Target, a DUF4180 domain-containing protein from Bacteroidota: MQIKAHKVQNKEIAEIVSDEIILKTKDDALDLMGSLYYQGFEKIILHEKDISPSFFDLKSGFAGEVLQKFSNYRMQLAIVGDFEKYTSKALRDFIYECNKGKLVNFVSSVSFAID

Starting nanobody (VHH): EVQLVESGGGLVQPGGSLRLSCAASGRDLSDMFNAWYRQAPGKGRELVAGIGVSGLTFYADSVKGRFTISRDNAKNTLYLQMNSLRPEDTAVYYCAADDLSKSSSNRRPRLQFEYWGQGTLVTVSS

A model of the two together, with the target as the first chain:
């Protein structure tokens, strides 16, 4: 796992670059968020391919747990990937509602995650 | 109630090594995020290294390749192995722990750990 730092104006943004799934459990999410939080990053960019598929199955509860922690610590999260492939109405509605705010966003490219 | 006690500081020549220890009581370090911070004279406190619940480690750029954080869960002790020490590593080193899994109605300020030790002085000088 490598961290690619982006400095945009006054915001420190961490893009996680990995060849394997790095977000598998609630504890992995807390440790990753904590490590970047204590290093002074305000926003984390994850790539969809590096996140367990269970995150995108809302019945698992995994997405809800992750969002709650990011909210509690006022950390922003952007997930870069292809979300048009998902057909679940619940997931599409969830993504739509998240994208209205700035806490967690689902975007198609890193350049959109940085903006 | 959590107490953190650092030890292992001292005077060492440049290029030397020291191992800092942080003995914890009251709670298991393995259930918390653990870190070493340092504060040089006239400077702010800075993160040196951290280790999470899952064992994920991270380091400040200034110490990568020279320092190693580790945790002995059976002894409830956090360690910092410091090699190739430089005069700019001179500082008071603090052990810190925080439980990121706790639910709280109060938003914590950024970069604030809940538990801190009192520090151990490391001096790197000829």

The site is mostly helical, spanning target residues D27 to Q39 and K69 to Y73, with loop residues G40 to E42 and R74 alongside. Numbering is sequential along each chain, not by an antibody scheme. At the start, the binder's CDR2 gathers around target D31, while F33 in CDR1 and several CDR3 residues pack against target Y38. All structures and changes in binding here are computed predictions, not measurements.

Trial 1, S54->N + R108->M, ranks level with the starting design, which remains the current lead. In CDR2, N54 keeps the backbone hydrogen bond to target D31 and trades serine's side-chain bond to D31 for one to target D28. In CDR3, R108 only grazes target Y37 and M108 finds no steady partner, while binder R110 stops packing on Y37. Exchanging one hydrogen bond for another plausibly leaves the balance intact.

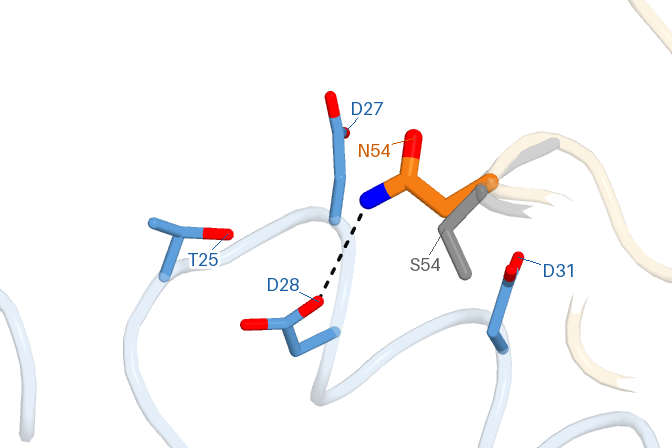
Binder S54->N near target D28 and D31, with the old side chain gray, the new one orange and target residues blue. In every panel, a dashed line is a polar contact in that particular model; the discussion ignores those that don't recur across predictions.

Trial 2, F33->L + N106->V, is a predicted gain and becomes the current lead. The F33 ring covers target D31, G34, S35 and Y38, whereas the smaller leucine keeps just G34 and Y38. In CDR3, V106 brushes target R74, where asparagine has no steady contact. Binder L100 also loses its packing on Y38 and its backbone bond to target Y73, so the contacts do not explain the gain.

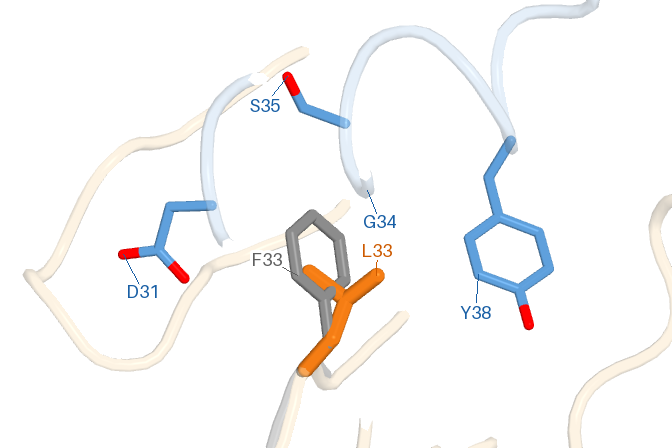
Binder F33->L beside target D31, G34, S35 and Y38.

Trial 3, L100->D + P109->A, ranks far lower, and the complex cannot be modelled with confidence. In the current lead, CDR3's L100 lies against target L30, G34 and Y73, while P109 has no regular partner. Putting a carboxylate on that largely nonpolar patch is the likely problem, though removing proline may also loosen the loop.

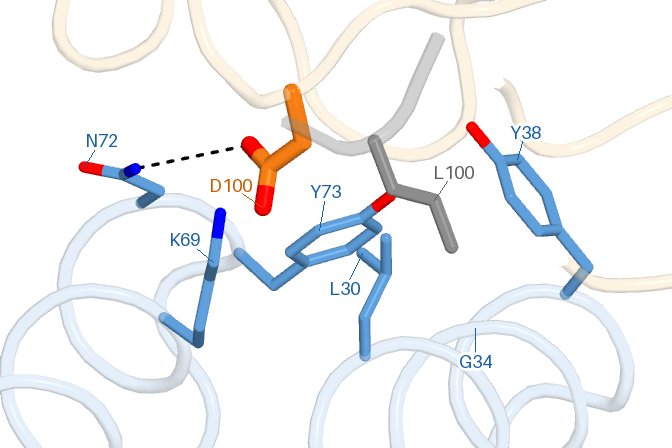
Binder L100->D among target L30, G34, Y38 and Y73.

Trial 4, G52->N + S104->Q, brings a large predicted loss, with no reliable placement of the binder. G52 in CDR2 only skims target D31, as S104 in CDR3 does target N72. With so little contact to lose, the cause may be that position 52 lacks room for a side chain or needs glycine's backbone freedom.

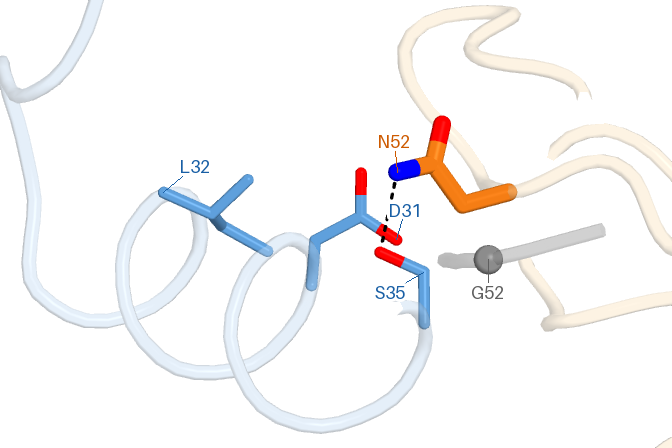
Binder G52->N near target D31, L32 and S35.

With S54->K + D99->E, trial 5 ranks much lower and yields no trustworthy complex. Binder S54 hydrogen-bonds to target D31, and D99 in CDR3 lightly touches target Y73. Lysine might seem suited to the acidic surface around D31, but its length could be awkward, or E99 could disturb CDR3. The pair cannot separate these possibilities.

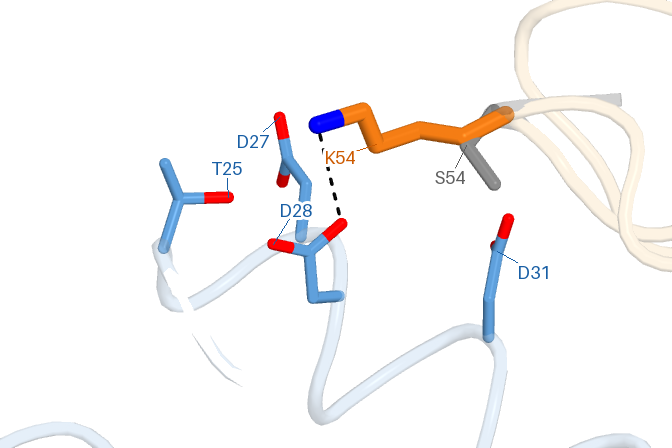
Binder S54->K by target D27, D28 and D31.

Trial 6 makes R108->I + R110->H in CDR3, for a predicted loss. R110 packs on target Y37 and hydrogen-bonds to the backbone of target F41, while the shorter histidine barely reaches Y37. Position 108 merely shifts its faint contacts from target Y38 and Y73 to N72 and R74. Losing arginine's reach probably matters most, despite new contacts from binder L100 and L111 to Y73.

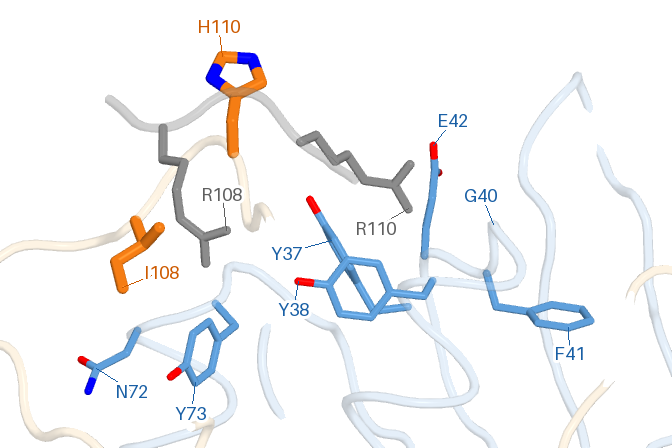
Binder R108->I + R110->H with target Y37, Y38, F41 and Y73.

Trial 7, V106->P + F113->R, ranks far below the current lead, leaving the binding arrangement uncertain. In CDR3, F113 packs on target Y38, and V106 just brushes target R74. Arginine puts a charge in place of an aromatic contact, while proline restricts the backbone and removes its amide hydrogen. Either could be responsible.

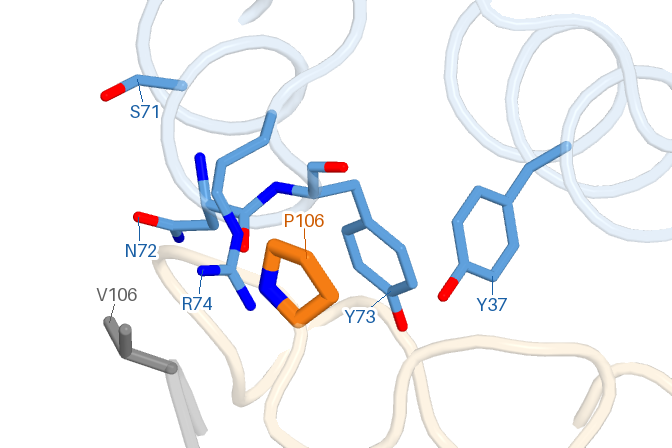
Binder V106->P, laid onto the earlier design's pose, near target N72, Y73 and R74.

Trial 8, L56->H + S103->M, ranks lower. In CDR2, L56 rests against target D31, but histidine holds no steady contact. In CDR3, position 103 goes from grazing target N72 to packing on target Y37 and Y73. Binder R108 gains a backbone bond to Y37, while binder L33 loses target G34. These mixed changes give no clear cause, and show that new packing need not improve a design.

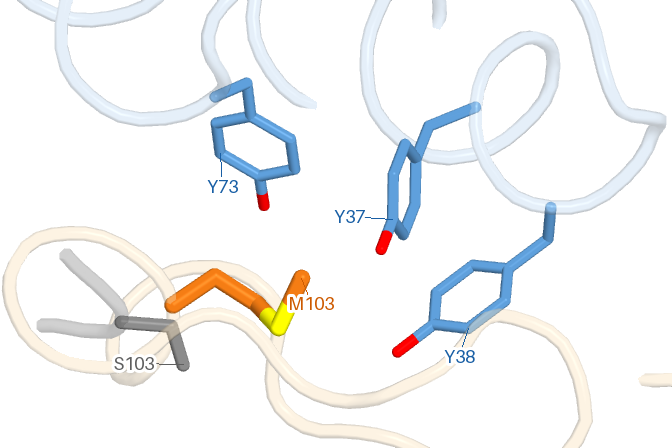
Binder S103->M beside target Y37, Y38 and Y73.

Trial 9, G55->I + S103->D, leaves the ranking essentially unchanged and is not kept. Position 55 in CDR2 stays in marginal contact with target D31. Binder D103 replaces serine's light touch with a hydrogen bond to target N72 and a salt bridge to target K69. The cost of stripping water from those charges may cancel the benefit.

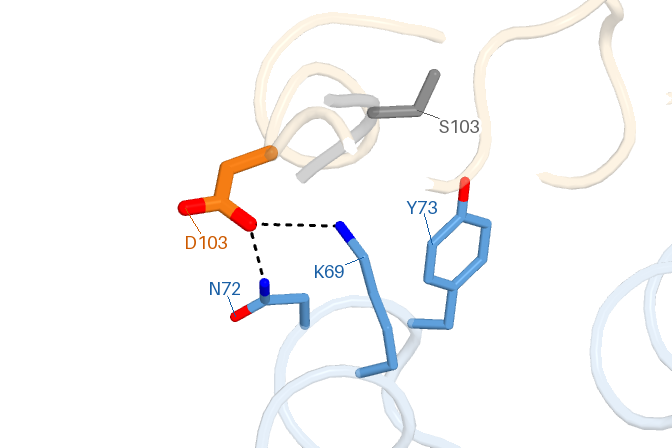
Binder S103->D with target K69, N72 and Y73.

Trial 10, V106->I + F113->L, gives a predicted loss. Binder position 106 moves its slight contact from target R74 to N72. L113 still packs on target Y38, but binder L111 loses its backbone bond to target Y37. Phenylalanine's broad ring may support this part of CDR3 better, although the extra bulk at 106 could also contribute.

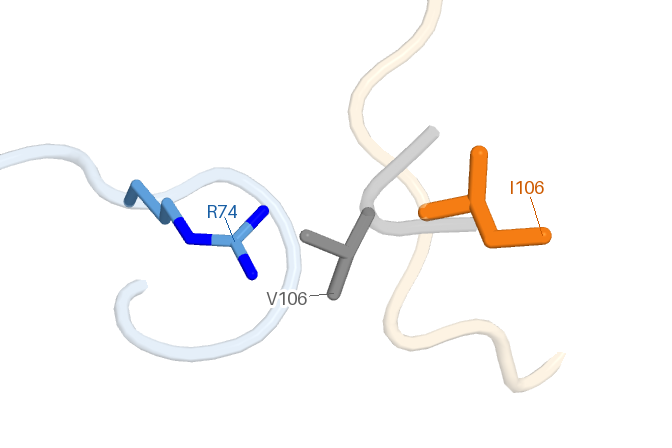
Binder V106->I near target R74.

In trial 11, G52->Q + S103->A ranks far lower, with no dependable docking arrangement. Binder G52 and S103 make only glancing contacts, with target D31 and N72 respectively. Since both replacements of G52 accompany large predicted losses, a need for glycine is a reasonable inference, though neither is tested alone.

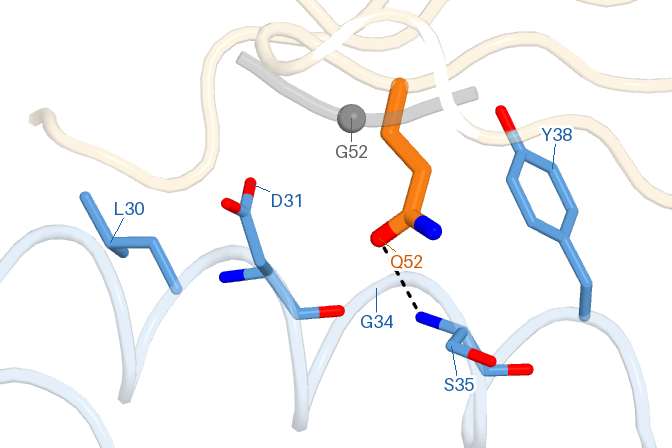
Binder G52->Q near target D31, G34 and S35.

Trial 12, V53->I + S101->R, produces a large predicted gain and takes over as the current lead. In CDR2, I53 retains the backbone bond to target D31 and adds packing on target D27. In CDR3, R101 retains the backbone bond to target K69, forms a salt bridge with D27 and packs on target L30. Both longer side chains reach new surface without giving up their backbone bonds, which likely explains the result, though their shares are unknown.

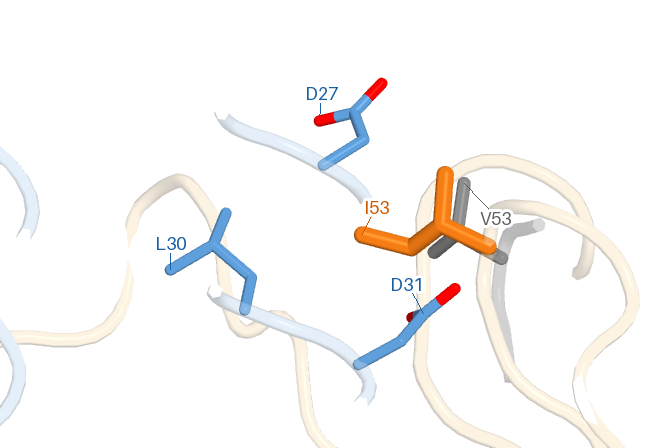
Binder V53->I beside target D27, L30 and D31.

Trial 13, F58->G + V106->T, is a steep predicted loss, and the binder's placement becomes unreliable. F58 in CDR2 lies across target S35 and Q39, a surface glycine has no side chain to cover. That seems the likelier cause, since binder V106 only skims target N72 and R74, but threonine's added polarity cannot be ruled out.

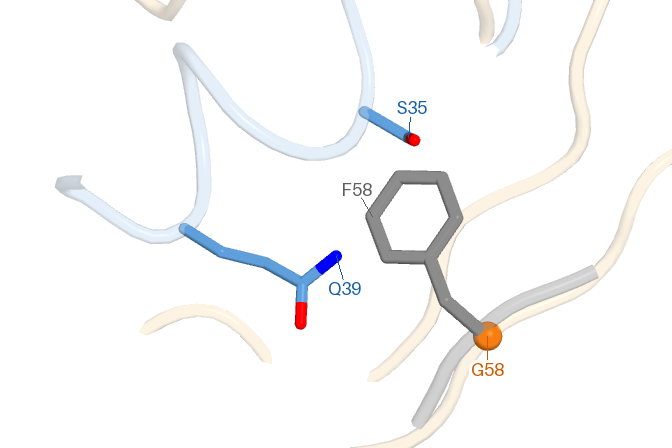
Binder F58->G, laid onto the earlier design's pose, with target S35 and Q39.

Trial 14, S54->V + L56->S, ranks higher, and both edits join the current lead. V54 gives up the side-chain hydrogen bond to target D31, keeps the backbone one and packs on target D27. S56 retains only a trace of leucine's contact with D31. Target L30 now meets binder I53 instead of R101, and binder S103 and V106 gain backbone bonds to target N72. The gain may therefore reflect both loops settling differently.

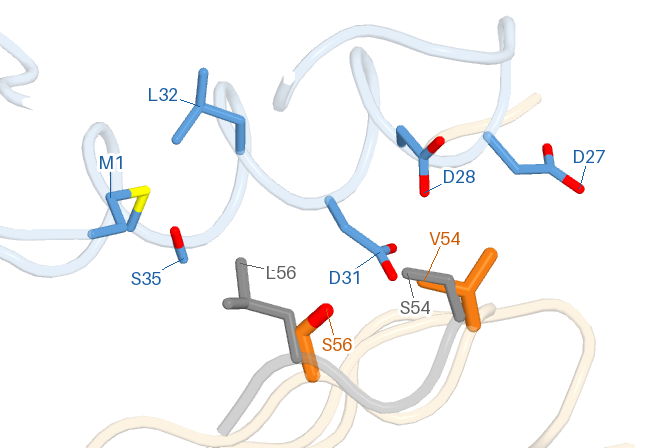
Binder S54->V + L56->S around target D27, D28, D31 and S35.

Trial 15, D98->E + L111->G, ranks below the current lead. In CDR3, D98 hydrogen-bonds to and packs on target Y38 and Y73, while the longer glutamate keeps only the Y38 packing. L111 packs on target Y38 and G40 and makes a backbone bond to target Y37, whereas glycine scarcely meets Y38. Backbone bonds from binder R101, S103 and V106 to target K69 and N72 also vanish. New packing by binder R101 and R107 apparently cannot compensate.

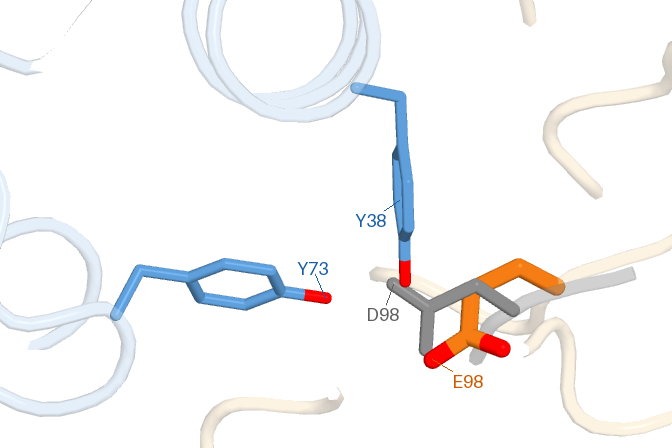
Binder D98->E with target Y38 and Y73.

The best design overall comes from trial 14. It carries F33->L + V53->I + S54->V + L56->S + S101->R + N106->V, ranks far higher than the start and has a confidently predicted interface.

Final nanobody: EVQLVESGGGLVQPGGSLRLSCAASGRDLSDMLNAWYRQAPGKGRELVAGIGIVGSTFYADSVKGRFTISRDNAKNTLYLQMNSLRPEDTAVYYCAADDLRKSSSVRRPRLQFEYWGQGTLVTVSS

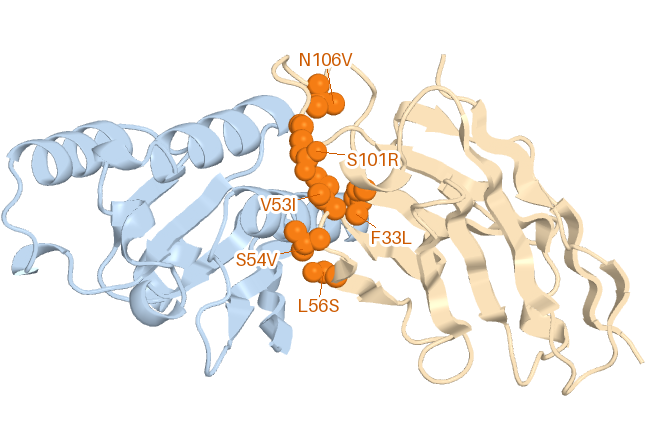
The final complex, with the target pale blue, the binder pale orange and side chains that differ from the start as orange spheres.

For this target, the predictions favor a binder that surrounds the tyrosines and reaches along the helix to D27. Binder L33, L111 and an aromatic F113 pack on target Y38, a short acidic D98 bonds to both Y38 and Y73, and a nonpolar L100 covers L30, G34 and Y73. Around target D27, they favor branched hydrophobic side chains at binder positions 53 and 54 together with arginine at 101. Binder F58 supplies a ring over target S35 and Q39, and R110 the length to reach target F41, while backbone bonds hold CDR2 to target D31 and CDR3 to K69 and N72.

Because every edit comes in a pair, the cautions are inferences. The predictions argue against enlarging binder G52, putting charge at 100 or 113, placing lysine at 54, lengthening D98, replacing V106, or trimming F58, R110 or L111.